The target is a barstar (barnase inhibitor) domain-containing protein from Tersicoccus, and the sequence used here may be just one domain of it. The binding site is largely helical, mixing nonpolar side chains with acidic and basic ones.

Target sequence: MQQLTTAQWRRRREVAGRGHARRPETTGPPVREVRSGATRAVALDRFARTLRFPAHFGATLDALADSLRDAAKIPFTLVWVVDPALPATDADRITEVLGFVEDEVTAARDAAPPSVRSRPAFTVVVVRD

Starting design, a 63-residue minibinder: MTIFEELEKVYKKAVKNPKDREALFKLVKKFKKEKKKNGIKLSKEQQLIYILALRVAKKVLLQ

The two are predicted to dock like this:
Amino acid sequence: MQQLTTAQWRRRREVAGRGHARRPETTGPPVREVRSGATRAVALDRFARTLRFPAHFGATLDALADSLRDAAKIPFTLVWVVDPALPATDADRITEVLGFVEDEVTAARDAAPPSVRSRPAFTVVVVRD
Amino acid sequence: MTIFEELEKVYKKAVKNPKDREALFKLVKKFKKEKKKNGIKLSKEQQLIYILALRVAKKVLLQ
Repeated sequence: MQQLTTAQWRRRREVAGRGHARRPETTGPPVREVRSGATRAVALDRFARTLRFPAHFGATLDALADSLRDAAKIPFTLVWVVDPALPATDADRITEVLGFVEDEVTAARDAAPPSVRSRPAFTVVVVRD
Repeated sequence: MTIFEELEKVYKKAVKNPKDREALFKLVKKFKKEKKKNGIKLSKEQQLIYILALRVAKKVLLQ
């Protein structure tokens, strides 16, 4: 799980935005960004909306872990942007859940047949100062 | 004993005894760092054990 500062992430976005449009089949997997907001509840809601979790999503850390694992069956890069207003304990807890899901999905992919292992990976990038 | 062998041992205890889940959680975090730092490769059997250990350890986060 890679960690970037806000400045590093802004610079990466600026370079990508100034380049020509990149075709998905010739570049990495889709990038999906979730900005935390100021509370755990807002962060969980933003995960659900951005990643299109099912309507029965219970807005708990357990539900986040399960729903994210399911979403990651189709590989993408999750960019988790931690707002300084989010309490550090909530930020730490959510970030650790994302790391455990990333590791679980990666281990399952590494144990799969070559046809699965040749696909792009699910990865998490944490943006936090 | 390797760090993975230690992880497997603690995982087996944590499956049987919820009180050992905190120890498993701490060890999983340590193993994740060591795996990345040292480029540790797991066999397919070890990867299954690791997945199961991650699932049990994750329960500590969900309290």

All structures here are computed rather than measured, as is every judgment of whether a change helps binding, harms it or leaves it alone. Each variant is compared with the parent sequence, the best design up to that point.

What does Gln63→Tyr do at the binder's C-terminus, where the glutamine only grazes target Arg93?

Prediction: The variant is a poorer predicted binder. The tyrosine finds no lasting partner on the target, so its ring seems to offer nothing in return for the small contact lost.

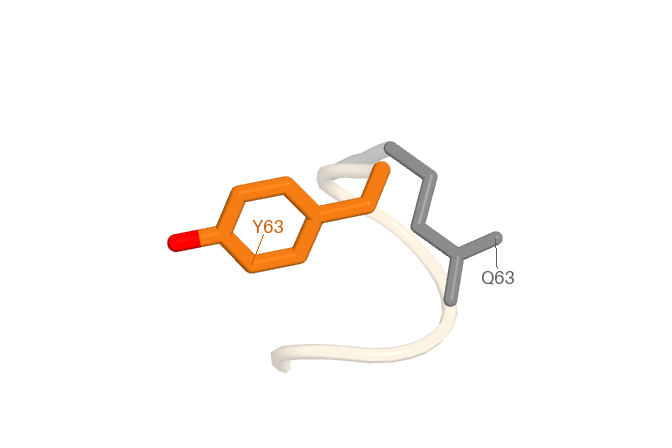
Close-up of Gln63→Tyr, with the old side chain gray and the new one orange; target residues are blue in close-ups, but none is near enough to draw here. These views use one predicted model apiece and draw its polar contacts as dashes; the text goes by what most predictions agree on, which may be fewer bonds.

Binder Lys44, in helix 3, brushes target Ala111. What follows from reversing its charge with Lys44→Asp?

Prediction: This variant underperforms in silico. The aspartate makes no persistent contact, perhaps because it is too short and is poorly suited to a target helix already rich in acids.

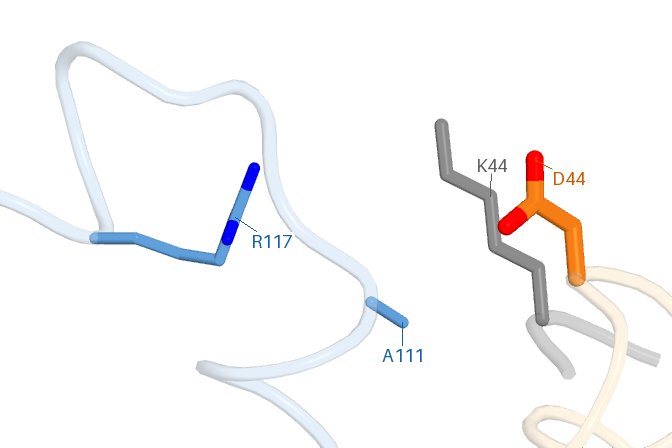
Lys44→Asp, shown with target Ala111 and Arg117.

Further along helix 3, binder Ile51 rests against target Ala107 and Ala108. How does Ile51→His fare?

Prediction: It is expected to be a much weaker binder, and the complex cannot be modelled reliably. Two alanines make a low, nonpolar patch that probably suits an aliphatic side chain better than a polar ring.

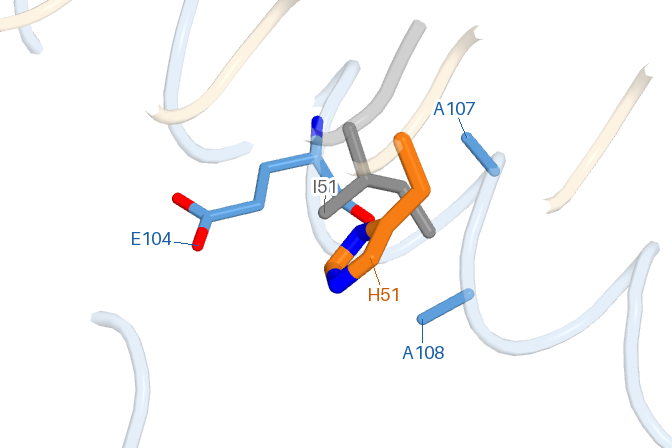
Ile51→His, shown with target Glu104, Ala107 and Ala108.

Binder Ala57, also in helix 3, lies against target Phe100. What happens with Ala57→Gln?

Prediction: The variant underperforms badly in silico, with no trustworthy placement on the target. There may be too little room beside the phenylalanine for a longer side chain.

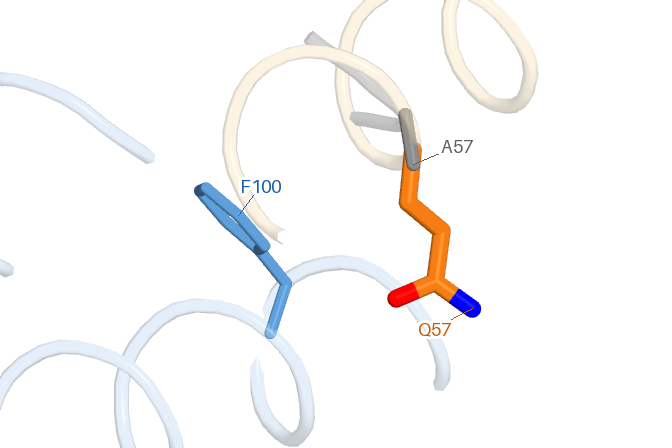
Ala57→Gln, shown with target Phe100.

What about Tyr50→Val, at a helix 3 position where the binder's ring touches target Ala107?

Prediction: The result is a far poorer predicted binder whose binding mode is uncertain. Valine lacks tyrosine's reach and is a mediocre helix former, and either could contribute.

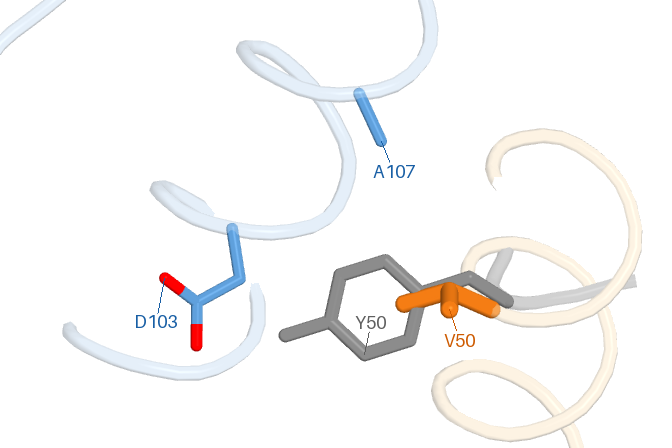
Tyr50→Val, shown with target Asp103 and Ala107.

In helix 2, binder Lys32 leans on target Asp103 and forms a salt bridge with it. What is the effect of Lys32→Leu?

Prediction: A much weaker binder is expected, and no dependable complex emerges. Leucine cannot pair with a carboxylate, so it would likely cover the aspartate without compensating for its charge.

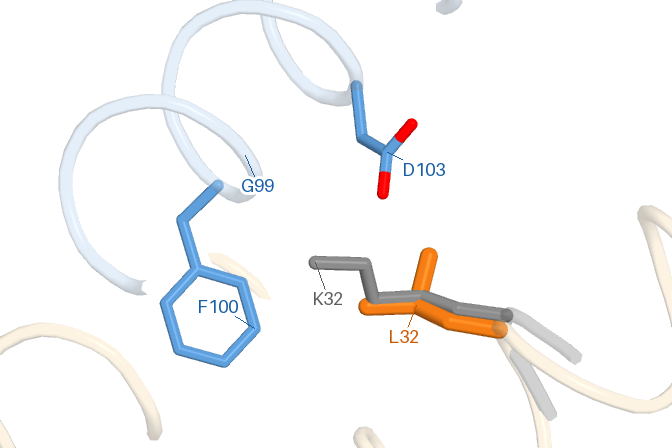
Lys32→Leu, shown with target Gly99, Phe100 and Asp103.

Binder Leu62, in the tail after helix 3, touches the target's Leu61 and Asp62. How does Leu62→Met compare?

Prediction: It outperforms the parent sequence in silico, and the change is carried forward. Methionine keeps both contacts and adds target Val97, suggesting that a longer reach helps on this mostly nonpolar patch.

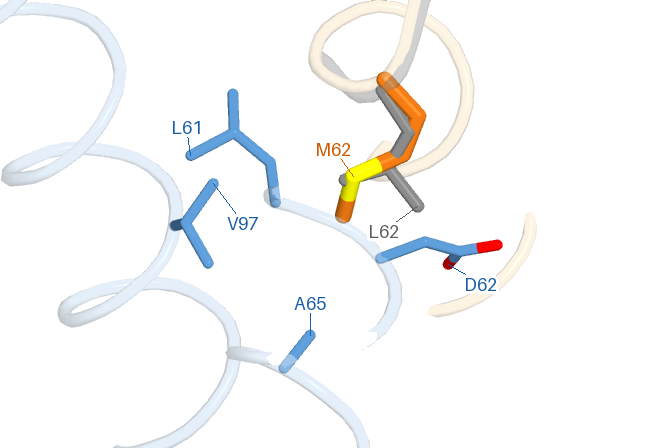
Leu62→Met, shown with target Leu61, Asp62, Ala65 and Val97.

Near the start of helix 3, binder Gln47 sits against target Ala111. What comes of shortening it with Gln47→Asn?

Prediction: This is a better predicted binder and becomes the parent sequence. Asn47 touches target Ala107 instead, while binder Leu48 takes up Ala111. The shorter amide may let this end of the helix settle more comfortably, even though the salt bridge from binder Lys32 to target Asp103 drops out.

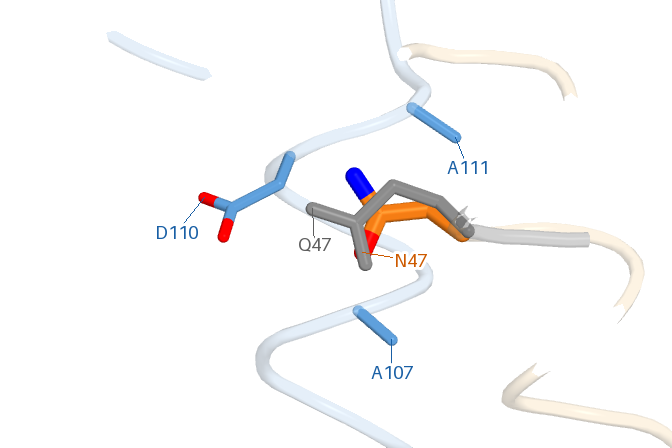
Gln47→Asn, shown with target Ala107, Asp110 and Ala111.

Binder Val28, in helix 2, contacts target Phe100. What does Val28→Trp bring?

Prediction: The variant is expected to be a much weaker binder. Tryptophan still meets Phe100 and adds a hydrogen bond to target Asp103, and new contacts appear elsewhere. However, binder Phe25 loses Phe100, and binder Arg55 no longer lies against target Glu104. The extra bulk probably disturbs the fit around the target's ring.

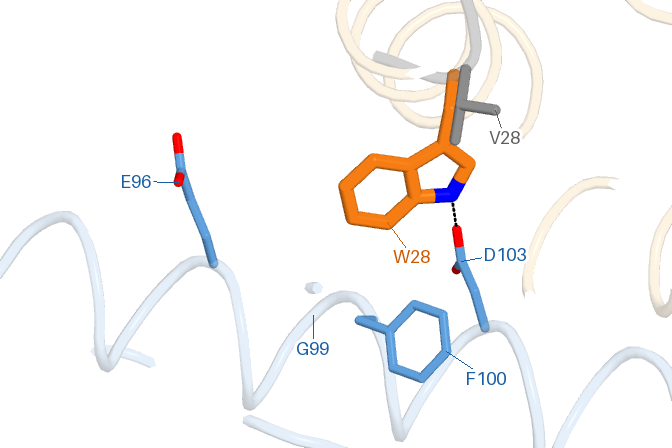
Val28→Trp, shown with target Glu96, Gly99, Phe100 and Asp103.

In the current parent sequence, binder Met62 touches target Leu61 and Asp62. What does Met62→Trp do?

Prediction: Computed binding is about the same, so methionine stays. Tryptophan keeps both contacts and adds target Ala65, but binder Leu61 no longer rests against target Arg93 and Phe100. The tail seems to have room for a large side chain, with gains and losses roughly cancelling.

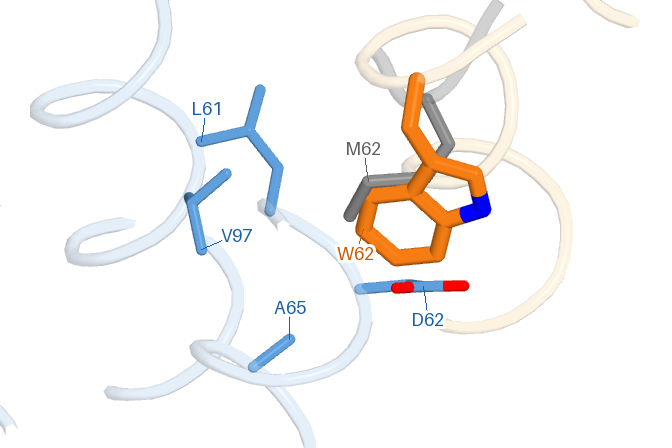
Met62→Trp, shown with target Leu61, Asp62, Ala65 and Val97.

At the end of helix 3, binder Leu61 nestles among target Arg93, Glu96, Val97 and Phe100, with a backbone hydrogen bond to Arg93. How does Leu61→Tyr turn out?

Prediction: It is a far poorer predicted binder and cannot be placed with confidence. The hollow between those residues probably fits leucine's compact, nonpolar shape better than a long ring tipped with a hydroxyl.

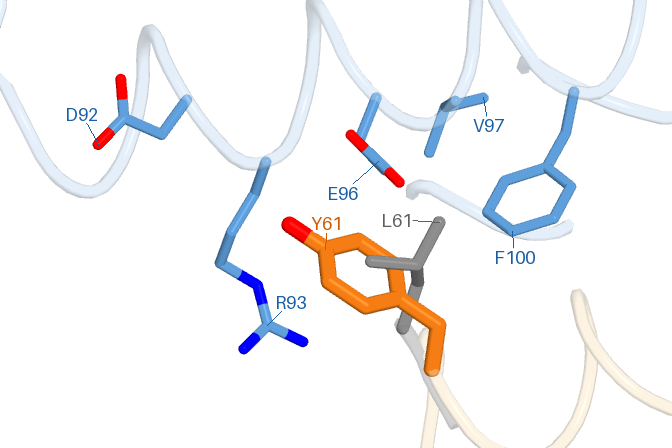
Leu61→Tyr, shown with target Asp92, Arg93, Glu96, Val97 and Phe100.

Binder Ala57 now makes only light contact with target Phe100. What is the outcome of Ala57→Ile?

Prediction: The variant underperforms by a wide margin in silico, and its position on the target is unresolved. Polar glutamine and nonpolar isoleucine fare alike here, which points to size as the problem.

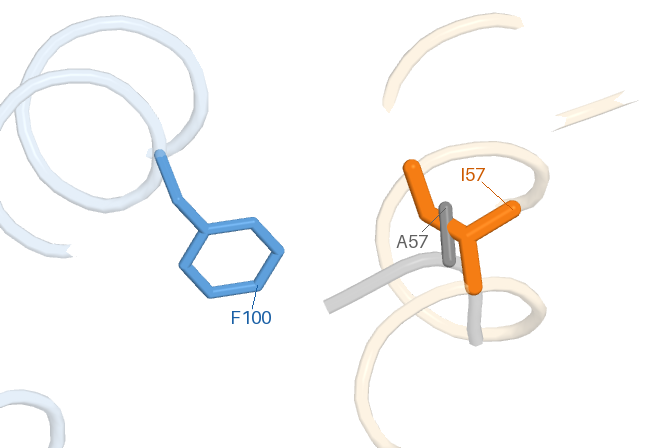
Ala57→Ile, shown with target Phe100.

Val28→Leu adds one carbon to the binder's valine beside target Phe100. How does that compare?

Prediction: This is expected to be a much weaker binder. Leucine only skims Phe100. Binder Lys44 and Leu48 both lose target Ala111, and binder Tyr50 trades a hydrogen bond to target Asp103 for contact with Ala107, although the Lys32 salt bridge returns. Taken with tryptophan, this suggests that enlarging the valine shifts the whole binder.

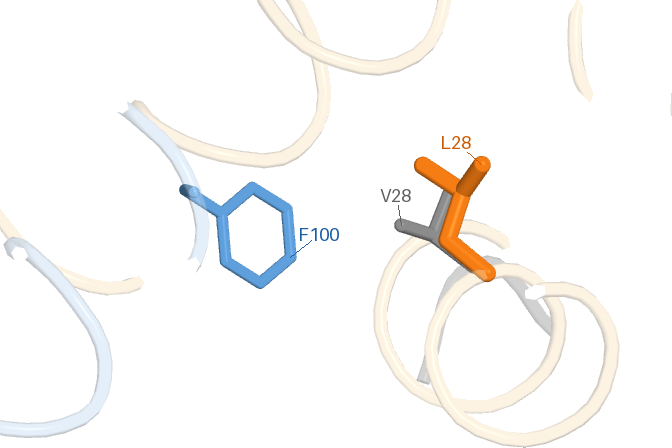
Val28→Leu, shown with target Phe100.

What happens with Leu61→Gln, which puts an amide in the binder's slot among target Arg93, Glu96, Val97 and Phe100?

Prediction: The variant is a much poorer predicted binder, with no credible bound arrangement. Glutamine is close to leucine in size, so along with tyrosine it suggests that this hollow disfavors polar groups.

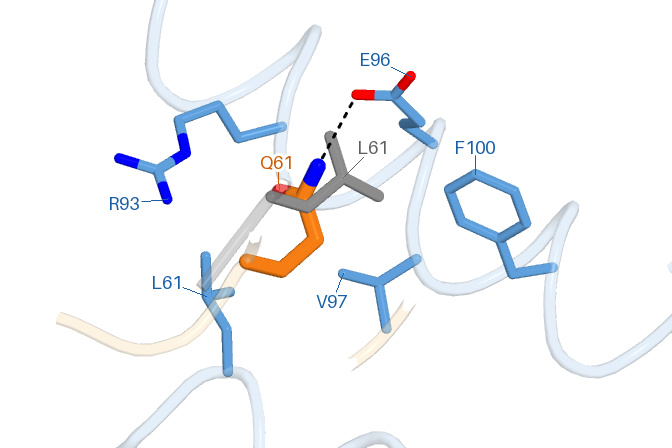
Leu61→Gln, shown with target Leu61, Arg93, Glu96, Val97 and Phe100.

In helix 3, binder Lys58 touches target Ala65 and Phe100, forms a salt bridge with Glu104 and lies near the positive Arg69. What does Lys58→Met do?

Prediction: It is expected to be a stronger binder, and it becomes the parent sequence. Methionine lies against target Phe100 and Val101, while binder Lys32 gains contact with Phe100 and recovers its salt bridge to Asp103. Nonpolar contact and relief from repulsion by Arg69 plausibly outweigh the lost pairing with Glu104.

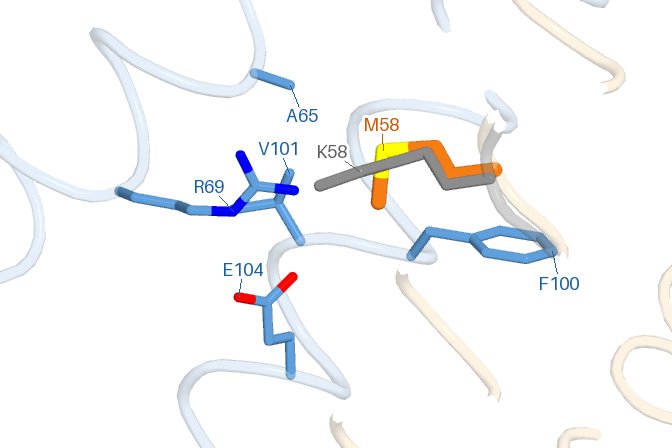
Lys58→Met, shown with target Ala65, Arg69, Phe100, Val101 and Glu104.

Binder Lys41, in the loop before helix 3, has no regular contact with the target. What follows from Lys41→Gln?

Prediction: The variant performs about as well as the parent sequence in silico and is not kept. Glutamine also stays clear of the target, so the charge here seems to matter little.

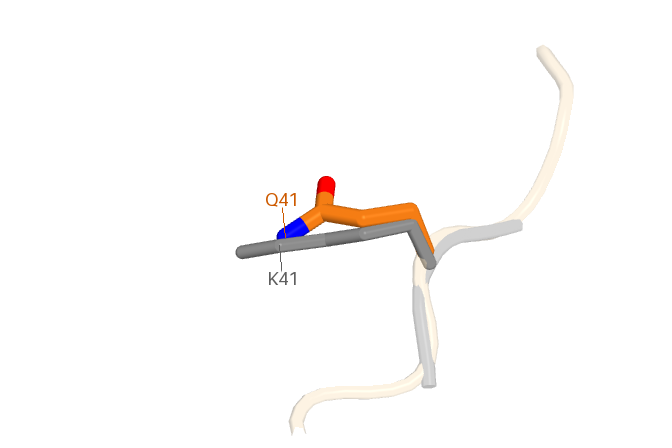
Lys41→Gln, with no target residue near enough to draw.

And Val15→Lys, in the binder's helix 1, where the valine does not engage the target?

Prediction: It is a comparable predicted binder, and the valine stays. Lysine forms no lasting contact either, which probably explains the tolerance.

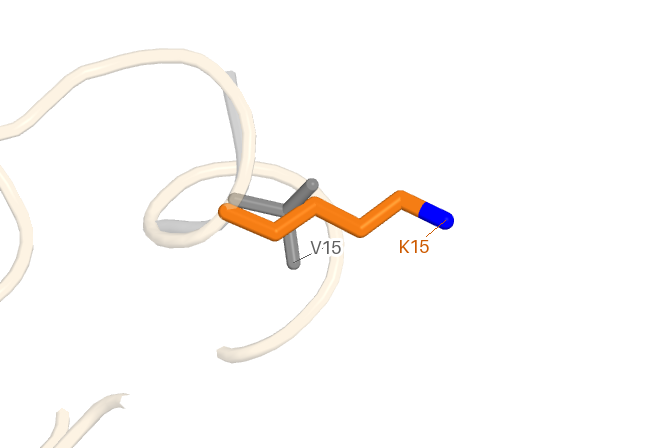
Val15→Lys, with no target residue close enough to show.

Binder Lys32 now hydrogen bonds to the backbone of target Gly99, touches Phe100 and forms a salt bridge with Asp103. How does Lys32→Tyr fare?

Prediction: It underperforms heavily in silico. The ring touches all three residues but makes neither polar interaction. Binder Lys35 pairs with Asp103 instead and binder Met62 reaches target Val97, but binder Lys29 loses Phe100 and binder Gln63 loses a backbone hydrogen bond to target Arg93. As with leucine, nonpolar contact appears to be a poor substitute for lysine's charged tip.

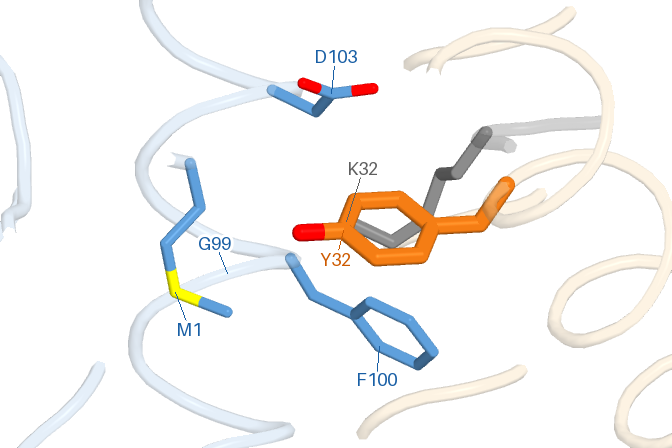
Lys32→Tyr, shown with target Met1, Gly99, Phe100 and Asp103.

The best design overall carries Gln47→Asn, Lys58→Met and Leu62→Met. It is a far better predicted binder than the starting design, and its interface is modelled with confidence.

Final sequence: MTIFEELEKVYKKAVKNPKDREALFKLVKKFKKEKKKNGIKLSKEQNLIYILALRVAMKVLMQ

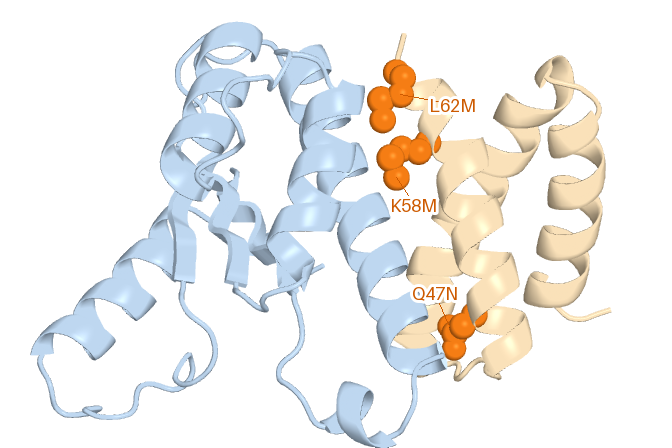
The final complex, with the target pale blue, the binder pale orange and the side chains that differ from the start as orange spheres.

The predictions favor a close, mostly nonpolar fit around target Phe100, which binder Phe25, Val28, Lys29, Lys32, Leu54, Met58 and Leu61 all touch. On the binder, they favor valine at 28, alanine at 57, leucine at 61 and uncharged methionine at 58. Position 62 accepts methionine or tryptophan. Along the target's stretch of alanines, the preferred binder residues are isoleucine at 51, tyrosine at 50 and the short amide of asparagine at 47.

Around this core, the predictions favor polar partners for the target's acids. Binder Lys32 and Tyr50 engage target Asp103, while binder Lys29 and Arg55, neither of which is varied here, pair with target Glu96 and Glu104. Binder positions 15 and 41, off the interface, tolerate the changes tried.

The predictions disfavor extra bulk at binder positions 28 and 57, polar groups at 51 and 61, and a small side chain at 50. They also weigh against losing the charge at 32, or placing lysine at 58 near target Arg69, aspartate at 44 or tyrosine at 63.